# Antibody substitutions against a LytTR family regulator

The target is a two-component transcriptional regulator of the LytTR family, from Bacteroidota.

Target sequence: MAANKKNRFLVQVGDTFRYVETPDVAFFYSEDKLTYLHLFSGKRYIISYSLDQLEGMLDRDVFFRVSRSCISNIRSIRKSSRYFGSRLKLYFEPECPHEVLVSRSRVADFLKWVDGVV

Starting Fv, with heavy (HC) and light (LC) chains each numbered sequentially: VH: EVQLVESGGGLVQPGGSLRLSCAASEITFGTYEMRWVRQAPGKGLEWVSDIDVFGDTYYADSVKGRFSISRDNSKNTMYLQMSDLRAEDTAVYYCAREEYPGDELTEVWGQGTTVTVSS VL: DIQMTQSPASLSASVGDRVTISCQASQDVDNELNWYQHKPGRAPKLLIFDADKLETGVPSRFSGSGSGTHFTLTISSLQPEDIATYYCLQEDQAPATFGGGTKVEIK

Backbone model:
Amino acid sequence: MAANKKNRFLVQVGDTFRYVETPDVAFFYSEDKLTYLHLFSGKRYIISYSLDQLEGMLDRDVFFRVSRSCISNIRSIRKSSRYFGSRLKLYFEPECPHEVLVSRSRVADFLKWVDGVV
Amino acid sequence: EVQLVESGGGLVQPGGSLRLSCAASEITFGTYEMRWVRQAPGKGLEWVSDIDVFGDTYYADSVKGRFSISRDNSKNTMYLQMSDLRAEDTAVYYCAREEYPGDELTEVWGQGTTVTVSS
Amino acid sequence: DIQMTQSPASLSASVGDRVTISCQASQDVDNELNWYQHKPGRAPKLLIFDADKLETGVPSRFSGSGSGTHFTLTISSLQPEDIATYYCLQEDQAPATFGGGTKVEIK
Repeated sequence: MAANKKNRFLVQVGDTFRYVETPDVAFFYSEDKLTYLHLFSGKRYIISYSLDQLEGMLDRDVFFRVSRSCISNIRSIRKSSRYFGSRLKLYFEPECPHEVLVSRSRVADFLKWVDGVV
Repeated sequence: EVQLVESGGGLVQPGGSLRLSCAASEITFGTYEMRWVRQAPGKGLEWVSDIDVFGDTYYADSVKGRFSISRDNSKNTMYLQMSDLRAEDTAVYYCAREEYPGDELTEVWGQGTTVTVSS
Repeated sequence: DIQMTQSPASLSASVGDRVTISCQASQDVDNELNWYQHKPGRAPKLLIFDADKLETGVPSRFSGSGSGTHFTLTISSLQPEDIATYYCLQEDQAPATFGGGTKVEIK
């Protein structure tokens, strides 16, 4: 069942450790083999989990893997628009520094997820 | 397996018009992407146009404003309307179709139709 | 428009050789890069999509790698039927653009 939902993350800031609660995470983004955790506050942290690992740990009602590089919280998506190659461009709040595209193979499942059909 | 057949190629004078057709062997009830790619004599492949699953159309700069891609799902056929044809449009034109069942990709190509633009 | 530069333009290799073809994009195209095989008188054939995913029915001696701006197609053991011209295609941004092609021949 869903016994392994991760409800918080340990993060390091300089010489100190803090935790962040998963509902406060707006999105995860992978760049240069690093995974970034982005909060709704606009702060970001590097974490030690891959996006593949996170998919198995996160509540699927709340989070969706939109591409090989990004997992989004439903609350992060301000709007979407159509994009070349049968993809969807997502506009996040807070803004992602990278263009966020739902991969063409994930578009159908993404739309079901947004509509609440999980 | 779906098979694609292009037709409508031929000899046309510069400034002329031609409509290419790409007919699929099976009726498809889902959405799919369709694409035109061409190869001029002695040249490499050139992307020409796409119509995506949303029905949005895209064109290479070399054909924008002169070519129009469309799809008639009731006839299971895609079209490329070519206008104001130029010598550099002389090529073999291929159509292709992509489908995304789950995380799998299937891409099918036609065998091509030849367009020659010559006085 | 994104320019795609392939190298080499042509190569000759022996049956059984490992062959590597490179493709360089003028801008970051993420993993939206396909590889095609094209034989004279035949339609192009998709080999690799999304930079590193093998199309159904393509022999496992073909593989792709890379992301961003630099991509490679590898044939681990060249076979006589692999004589063809190979093209990369970026489809991250319209207009989609092919590389100039790499002609592969057997010595």

All structures and binding effects here are computed, not measured.

## HC Tyr100Pro, LC Ala96Ile

Q: HC Tyr100 in CDR-H3 lies against target Arg104, and LC Ala96 grazes target Phe84. Do proline and isoleucine, respectively, improve predicted complementarity?

A: No, predicted binding worsens greatly, and the starting design remains the reference. The mutant has no reliable pose. Proline removes the ring and constrains the loop, while isoleucine may crowd Phe84; either could be responsible.

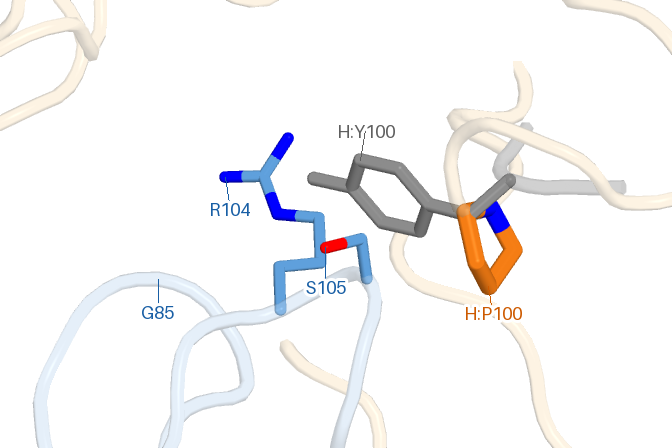
HC Tyr100Pro near target Gly85, Arg104 and Ser105, with the old side chain gray, the new orange and target residues blue. In every panel, a dashed line is a polar contact in that particular model; the text counts only contacts that most of the models share.

## HC Asp52His, Tyr100Gln

Q: HC Asp52 in CDR-H2 rests against target Ser86, and HC Tyr100 against Arg104. Would you expect histidine and glutamine to loosen the hold?

A: Yes, the predicted hold loosens sharply, leaving the placement uncertain. Histidine may be too bulky beside Ser86, and glutamine lacks an aromatic face for the arginine.

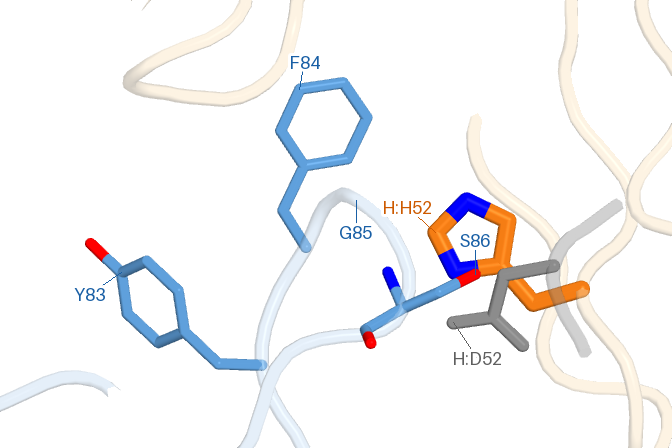
HC Asp52His, overlaid on the reference pose, near target Phe84, Gly85 and Ser86.

## HC Phe54Tyr, Asp56Asn, Asp103Lys, LC Asp52Asn

Q: HC Phe54 contacts target Arg82, Ser86 and Leu88, while HC Asp56 pairs with Arg82. HC Asp103 brushes target Ser105, and LC Asp52 has no steady partner. Assess whether these substitutions damage predicted binding.

A: They do; predicted binding suffers badly, and no dependable pose emerges. Removing three acids and adding a lysine plausibly suits this arginine-rich surface poorly, though the tyrosine hydroxyl could also interfere.

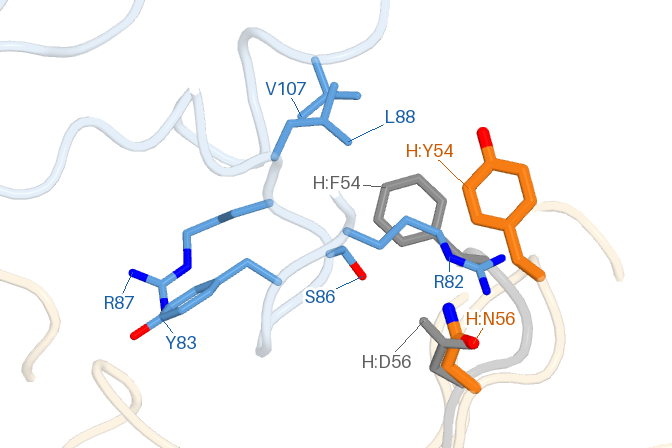
HC Phe54Tyr and Asp56Asn, overlaid on the reference pose, near target Arg82, Ser86 and Leu88.

## HC Tyr100His, LC Glu32Asn

Q: HC Tyr100 meets target Arg104, and LC Glu32 in CDR-L1 forms salt bridges with Arg87 and Arg104. In the model, do histidine and asparagine tighten or loosen the complex?

A: They loosen the modelled complex, whose arrangement becomes uncertain. Asparagine cannot form salt bridges and histidine offers a smaller ring, so both may contribute.

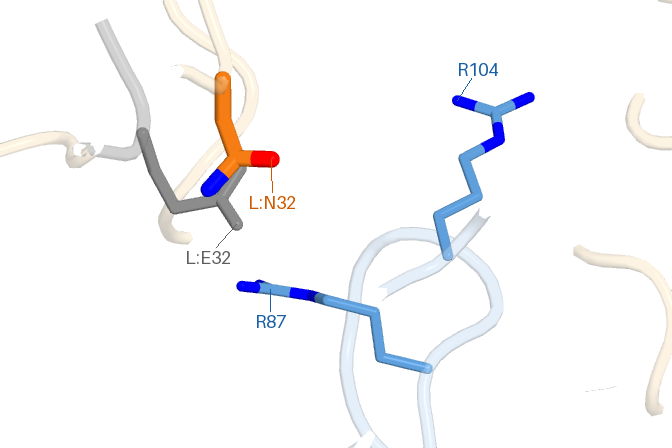
LC Glu32Asn near target Arg87 and Arg104.

## LC Glu91Leu

Q: LC Glu91 in CDR-L3 forms a salt bridge with target Arg104. Does leucine improve predicted complementarity?

A: Yes, predicted binding improves, and this mutant becomes the reference. Leucine only brushes target Phe84 and Arg87, which hardly explains the gain. Perhaps shielding the glutamate from water costs more than its salt bridge repays.

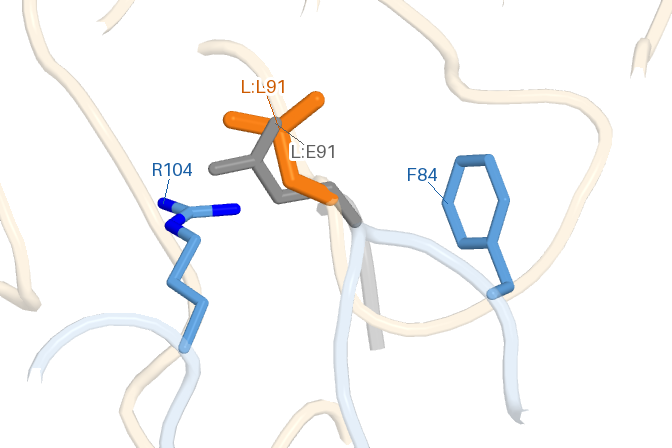
LC Glu91Leu near target Phe84 and Arg104.

## HC Glu33His

Q: HC Glu33 in CDR-H1 hydrogen-bonds to target Ser86. Would you expect histidine to loosen the hold?

A: No, the predicted hold is about the same, and the reference stays. Histidine keeps the hydrogen bond and adds contact with target Gly85, suggesting that this position needs no negative charge.

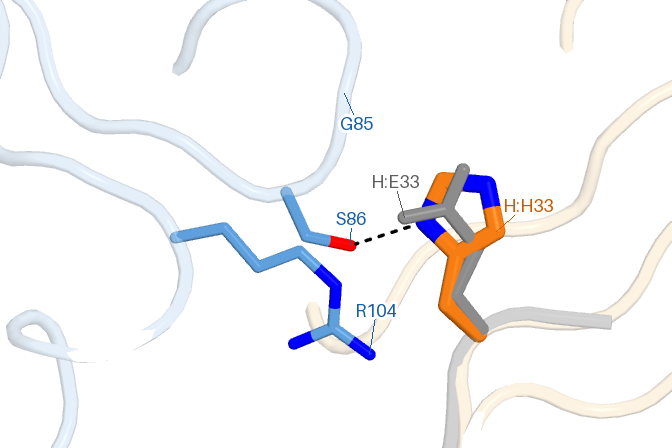
HC Glu33His near target Gly85, Ser86 and Arg104.

## HC Asp52Asn, Tyr100Leu, LC Leu91Asp, Ala96Pro

Q: HC Asp52 touches target Ser86, and HC Tyr100 now covers Arg104 and Ser105. LC Leu91 grazes target Phe84 and Arg87, and LC Ala96 grazes Phe84. Assess whether these substitutions damage predicted binding.

A: They do; predicted binding falls steeply, without a trustworthy pose. Losing the tyrosine ring and returning an acid to LC position 91 are both plausible causes, but no substitution is isolated.

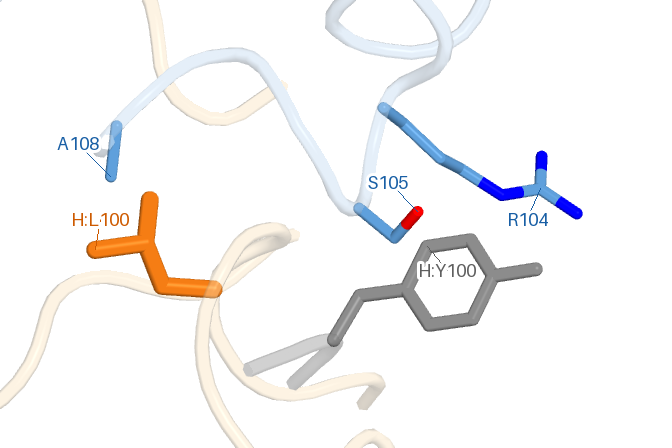
HC Tyr100Leu, overlaid on the reference pose, near target Arg104, Ser105 and Ala108.

## HC Glu98Asp, LC Asn31Asp

Q: HC Glu98 in CDR-H3 pairs with target Arg104, and LC Asn31 leans on target Arg68. Do aspartates at both positions tighten or loosen the modelled complex?

A: Neither; it is essentially unchanged, so the reference stays. HC Asp98 loses steady contact, while LC Asp31 gains a salt bridge with Arg68. The backbones of LC Asp50 and Leu91 gain hydrogen bonds to Arg68 and Arg104, respectively, but HC Asp103 approaches the like-charged target Asp109. Gains and losses may cancel.

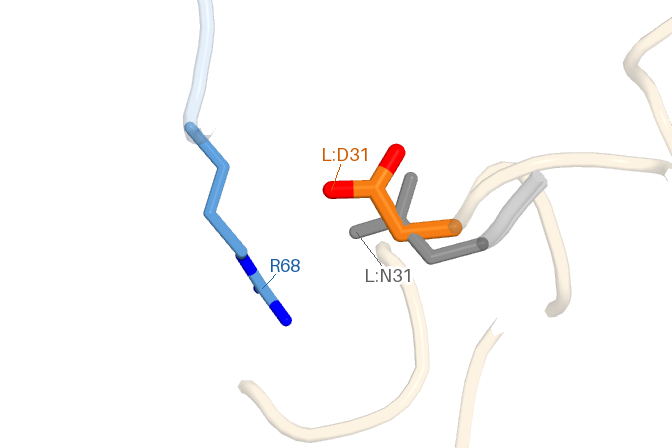
LC Asn31Asp beside target Arg68.

## HC Tyr100Asp, Gly102Thr, LC Leu91Phe, Asp92Gly

Q: HC Tyr100 covers target Arg104 and Ser105, which HC Gly102 also grazes. LC Leu91 brushes target Phe84 and Arg87, and LC Asp92 holds Arg87 by a salt bridge and a backbone hydrogen bond. Do these substitutions improve predicted complementarity?

A: No, predicted binding is much worse, and the pose is unresolved. Losing the tyrosine ring and the LC Asp92 charge probably weakens separate parts of the interface, though added bulk could matter too.

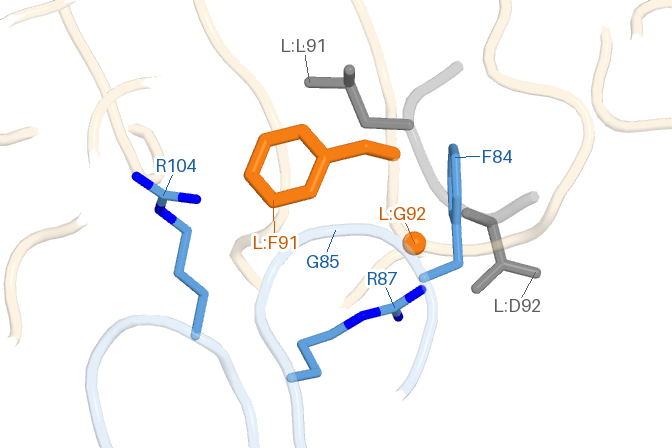
LC Leu91Phe and Asp92Gly near target Phe84, Arg87 and Arg104.

## HC Asp52Thr, Tyr58Leu

Q: HC Asp52 meets target Ser86, and HC Tyr58 lies against Phe84 in a target loop. Would you expect threonine and leucine to loosen the hold?

A: Yes, the predicted hold loosens greatly, with no clear placement. Leucine gives up ring-to-ring packing, and threonine's branch may fit poorly beside Ser86.

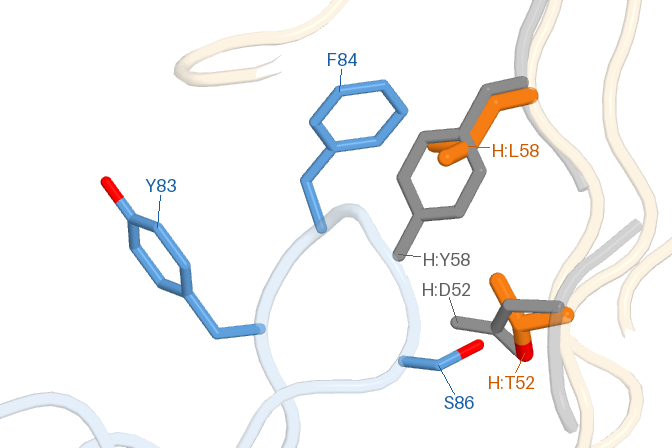
HC Tyr58Leu and Asp52Thr, overlaid on the reference pose, near target Tyr83, Phe84 and Ser86.

## HC Asp52Met

Q: HC Asp52 sits against Ser86 on a target strand. Assess whether methionine alone damages predicted binding.

A: It does; predicted binding suffers severely, and no reliable pose remains. Here the loss belongs to a single position. A long, nonpolar side chain probably fits badly in this small polar space.

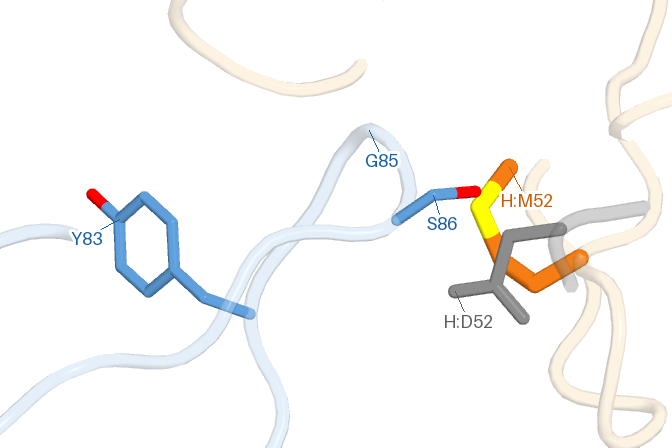
HC Asp52Met, overlaid on the reference pose, near target Tyr83, Gly85 and Ser86.

## HC Glu33Gln, Val53Ile

Q: HC Glu33 hydrogen-bonds to target Ser86, which HC Val53 also engages through packing and its own backbone hydrogen bond. Do glutamine and isoleucine tighten or loosen the modelled complex?

A: They tighten it, and this mutant becomes the reference. Both retain the earlier contacts, and HC Gln33 also touches target Gly85 and bonds to the Ser86 backbone. An amide can donate as well as accept hydrogen bonds, which may help, but isoleucine's extra bulk could share the credit.

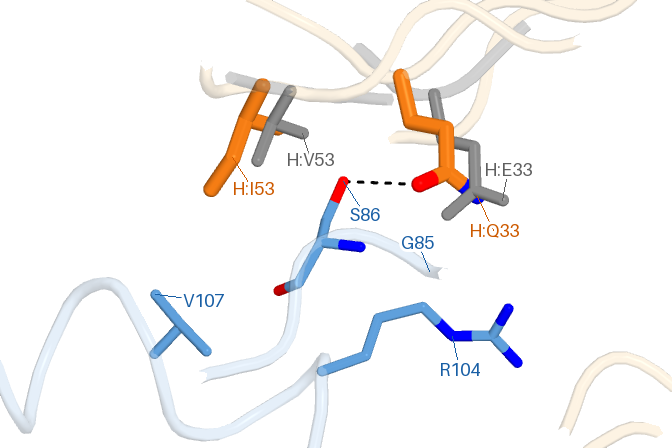
HC Glu33Gln and Val53Ile near target Gly85, Ser86, Arg104 and Val107.

## HC Asp52Leu, Tyr58Leu

Q: HC Asp52 still meets target Ser86, and HC Tyr58 meets Phe84. Do two leucines improve predicted complementarity?

A: No, predicted binding drops sharply, and the pose is uncertain. Leucine beside Ser86 may fit as poorly as methionine seems to, while the cost of losing HC Tyr58 cannot be separated out.

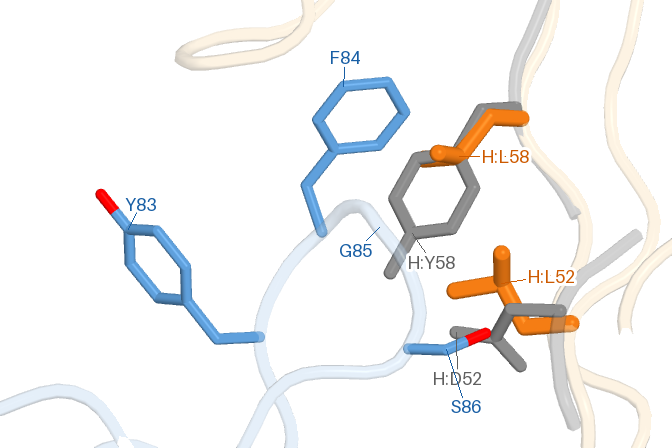
HC Tyr58Leu and Asp52Leu, overlaid on the reference pose, near target Phe84, Gly85 and Ser86.

## HC Glu98Asp

Q: HC Glu98 forms a salt bridge with target Arg104. Would you expect aspartate alone to loosen the hold?

A: No, the predicted hold is about the same, and the reference stays. The shorter acid reaches Arg104 this time, although HC Gln33 loses its contact with target Gly85. Side-chain length seems to matter little at HC position 98.

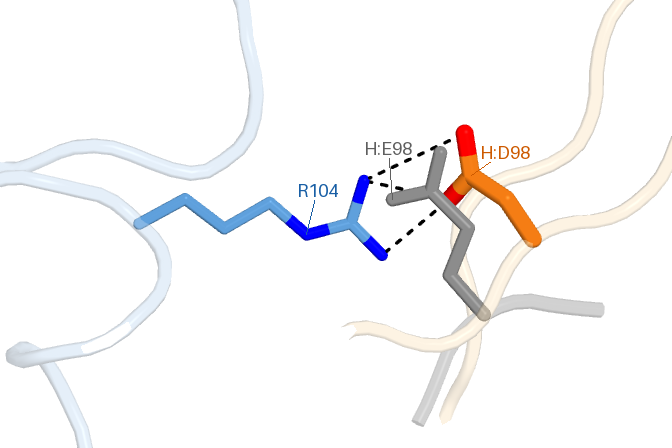
HC Glu98Asp beside target Arg104.

## HC Asp50Gly, Phe54Asn, Tyr100Gly, Asp103Gly

Q: HC Phe54 now contacts target Arg82, Ser86, Arg87, Leu88 and Val107, and HC Tyr100 covers Arg104 and Ser105. HC Asp50 and Asp103 graze target Phe84 and Ser105, respectively. Assess whether these substitutions damage predicted binding.

A: They do; predicted binding suffers heavily, with no credible pose. Removing both rings probably strips away much of the packing, and the glycines may make the loops too flexible.

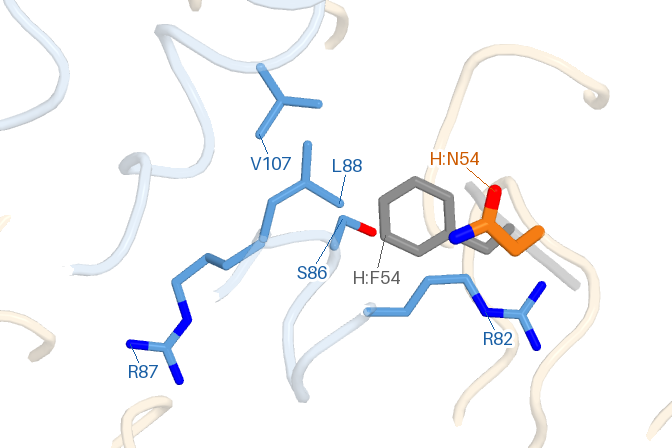
HC Phe54Asn, overlaid on the reference pose, near target Arg82, Ser86, Leu88 and Val107.

## HC Asp52Ser, Glu98Asn, Thr106Asp, LC Ala94Glu

Q: HC Asp52 touches target Ser86, HC Glu98 pairs with Arg104, and LC Ala94 meets Phe84. HC Thr106 has no steady partner. Do these substitutions tighten or loosen the modelled complex?

A: They tighten it, making this mutant the reference. HC Ser52 and LC Glu94 keep their predecessors' contacts, HC Asn98 merely brushes Arg104, and HC Asp106 has no steady partner. HC Gln33 loses contact with target Gly85 and the Ser86 backbone, and HC Phe54 with Arg87. These contacts do not explain the gain; small, polar serine may simply fit well, but it is not tested alone.

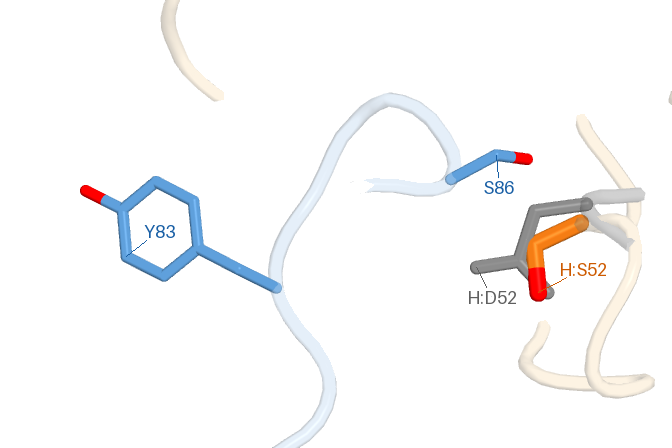
HC Asp52Ser near target Tyr83 and Ser86.

## HC Ile53Pro, Asp56Met, Tyr100Arg, LC Asn31Asp

Q: HC Ile53 touches target Ser86 and Arg104, and its backbone bonds to Ser86. HC Asp56 pairs with target Arg82, HC Tyr100 covers Arg104 and Ser105, and LC Asn31 meets Arg68. Do these substitutions improve predicted complementarity?

A: No, predicted binding worsens greatly, and the pose is unreliable. Proline cannot donate a backbone hydrogen bond, methionine forfeits a salt bridge, and arginine may repel Arg104. LC Asn31Asp, tolerated in an earlier mutant, is a less likely cause.

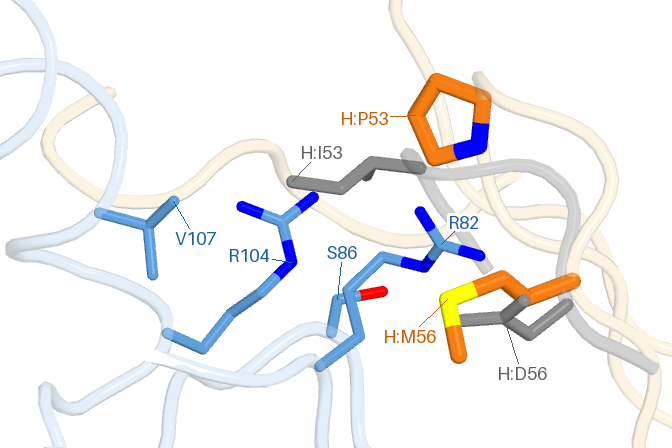
HC Ile53Pro and Asp56Met, overlaid on the reference pose, near target Arg82, Ser86 and Arg104.

## The final design

The best design carries HC Glu33Gln, Asp52Ser, Val53Ile, Glu98Asn and Thr106Asp with LC Glu91Leu and Ala94Glu. Its predicted binding is far better than the start's, and its interface is modelled with moderate confidence.

Final sequence: VH: EVQLVESGGGLVQPGGSLRLSCAASEITFGTYQMRWVRQAPGKGLEWVSDISIFGDTYYADSVKGRFSISRDNSKNTMYLQMSDLRAEDTAVYYCARNEYPGDELDEVWGQGTTVTVSS VL: DIQMTQSPASLSASVGDRVTISCQASQDVDNELNWYQHKPGRAPKLLIFDADKLETGVPSRFSGSGSGTHFTLTISSLQPEDIATYYCLQLDQEPATFGGGTKVEIK

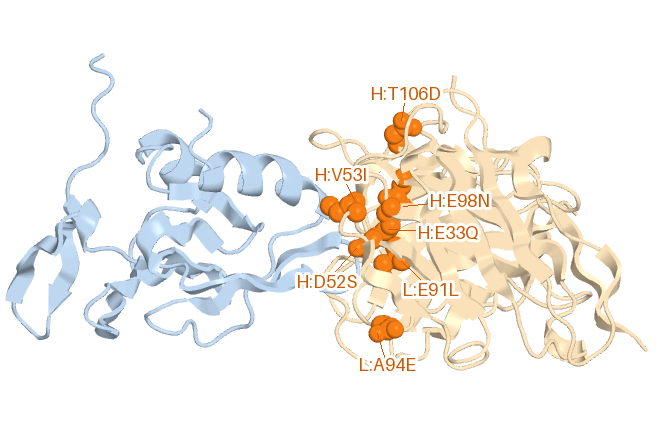
The final complex, with the target pale blue, the binder pale orange and side chains that differ from the start as orange spheres.

## What the target wants

Around target Ser86, the predictions favor a hydrogen-bonding side chain at HC 33, a small polar one at HC 52, and an aliphatic residue with a free backbone amide at HC 53.

They favor aromatic packing: HC Phe54 against target Arg82, Leu88 and Val107, HC Tyr58 and Trp47 against Phe84, and HC Tyr100 against Arg104 and Ser105. Every mutant replacing HC Phe54, Tyr58 or Tyr100 fares worse, though always alongside other substitutions.

The favored design keeps acids facing the target's arginines: HC Asp56 for Arg82, LC Glu32 and Asp92 for Arg87, and LC Asp30 for Arg68. Arg104 appears not to need a salt bridge, and leucine is preferred to glutamate at LC 91. The predictions argue against bulk at HC 52, losing the aromatic rings, and adding positive charge near these arginines.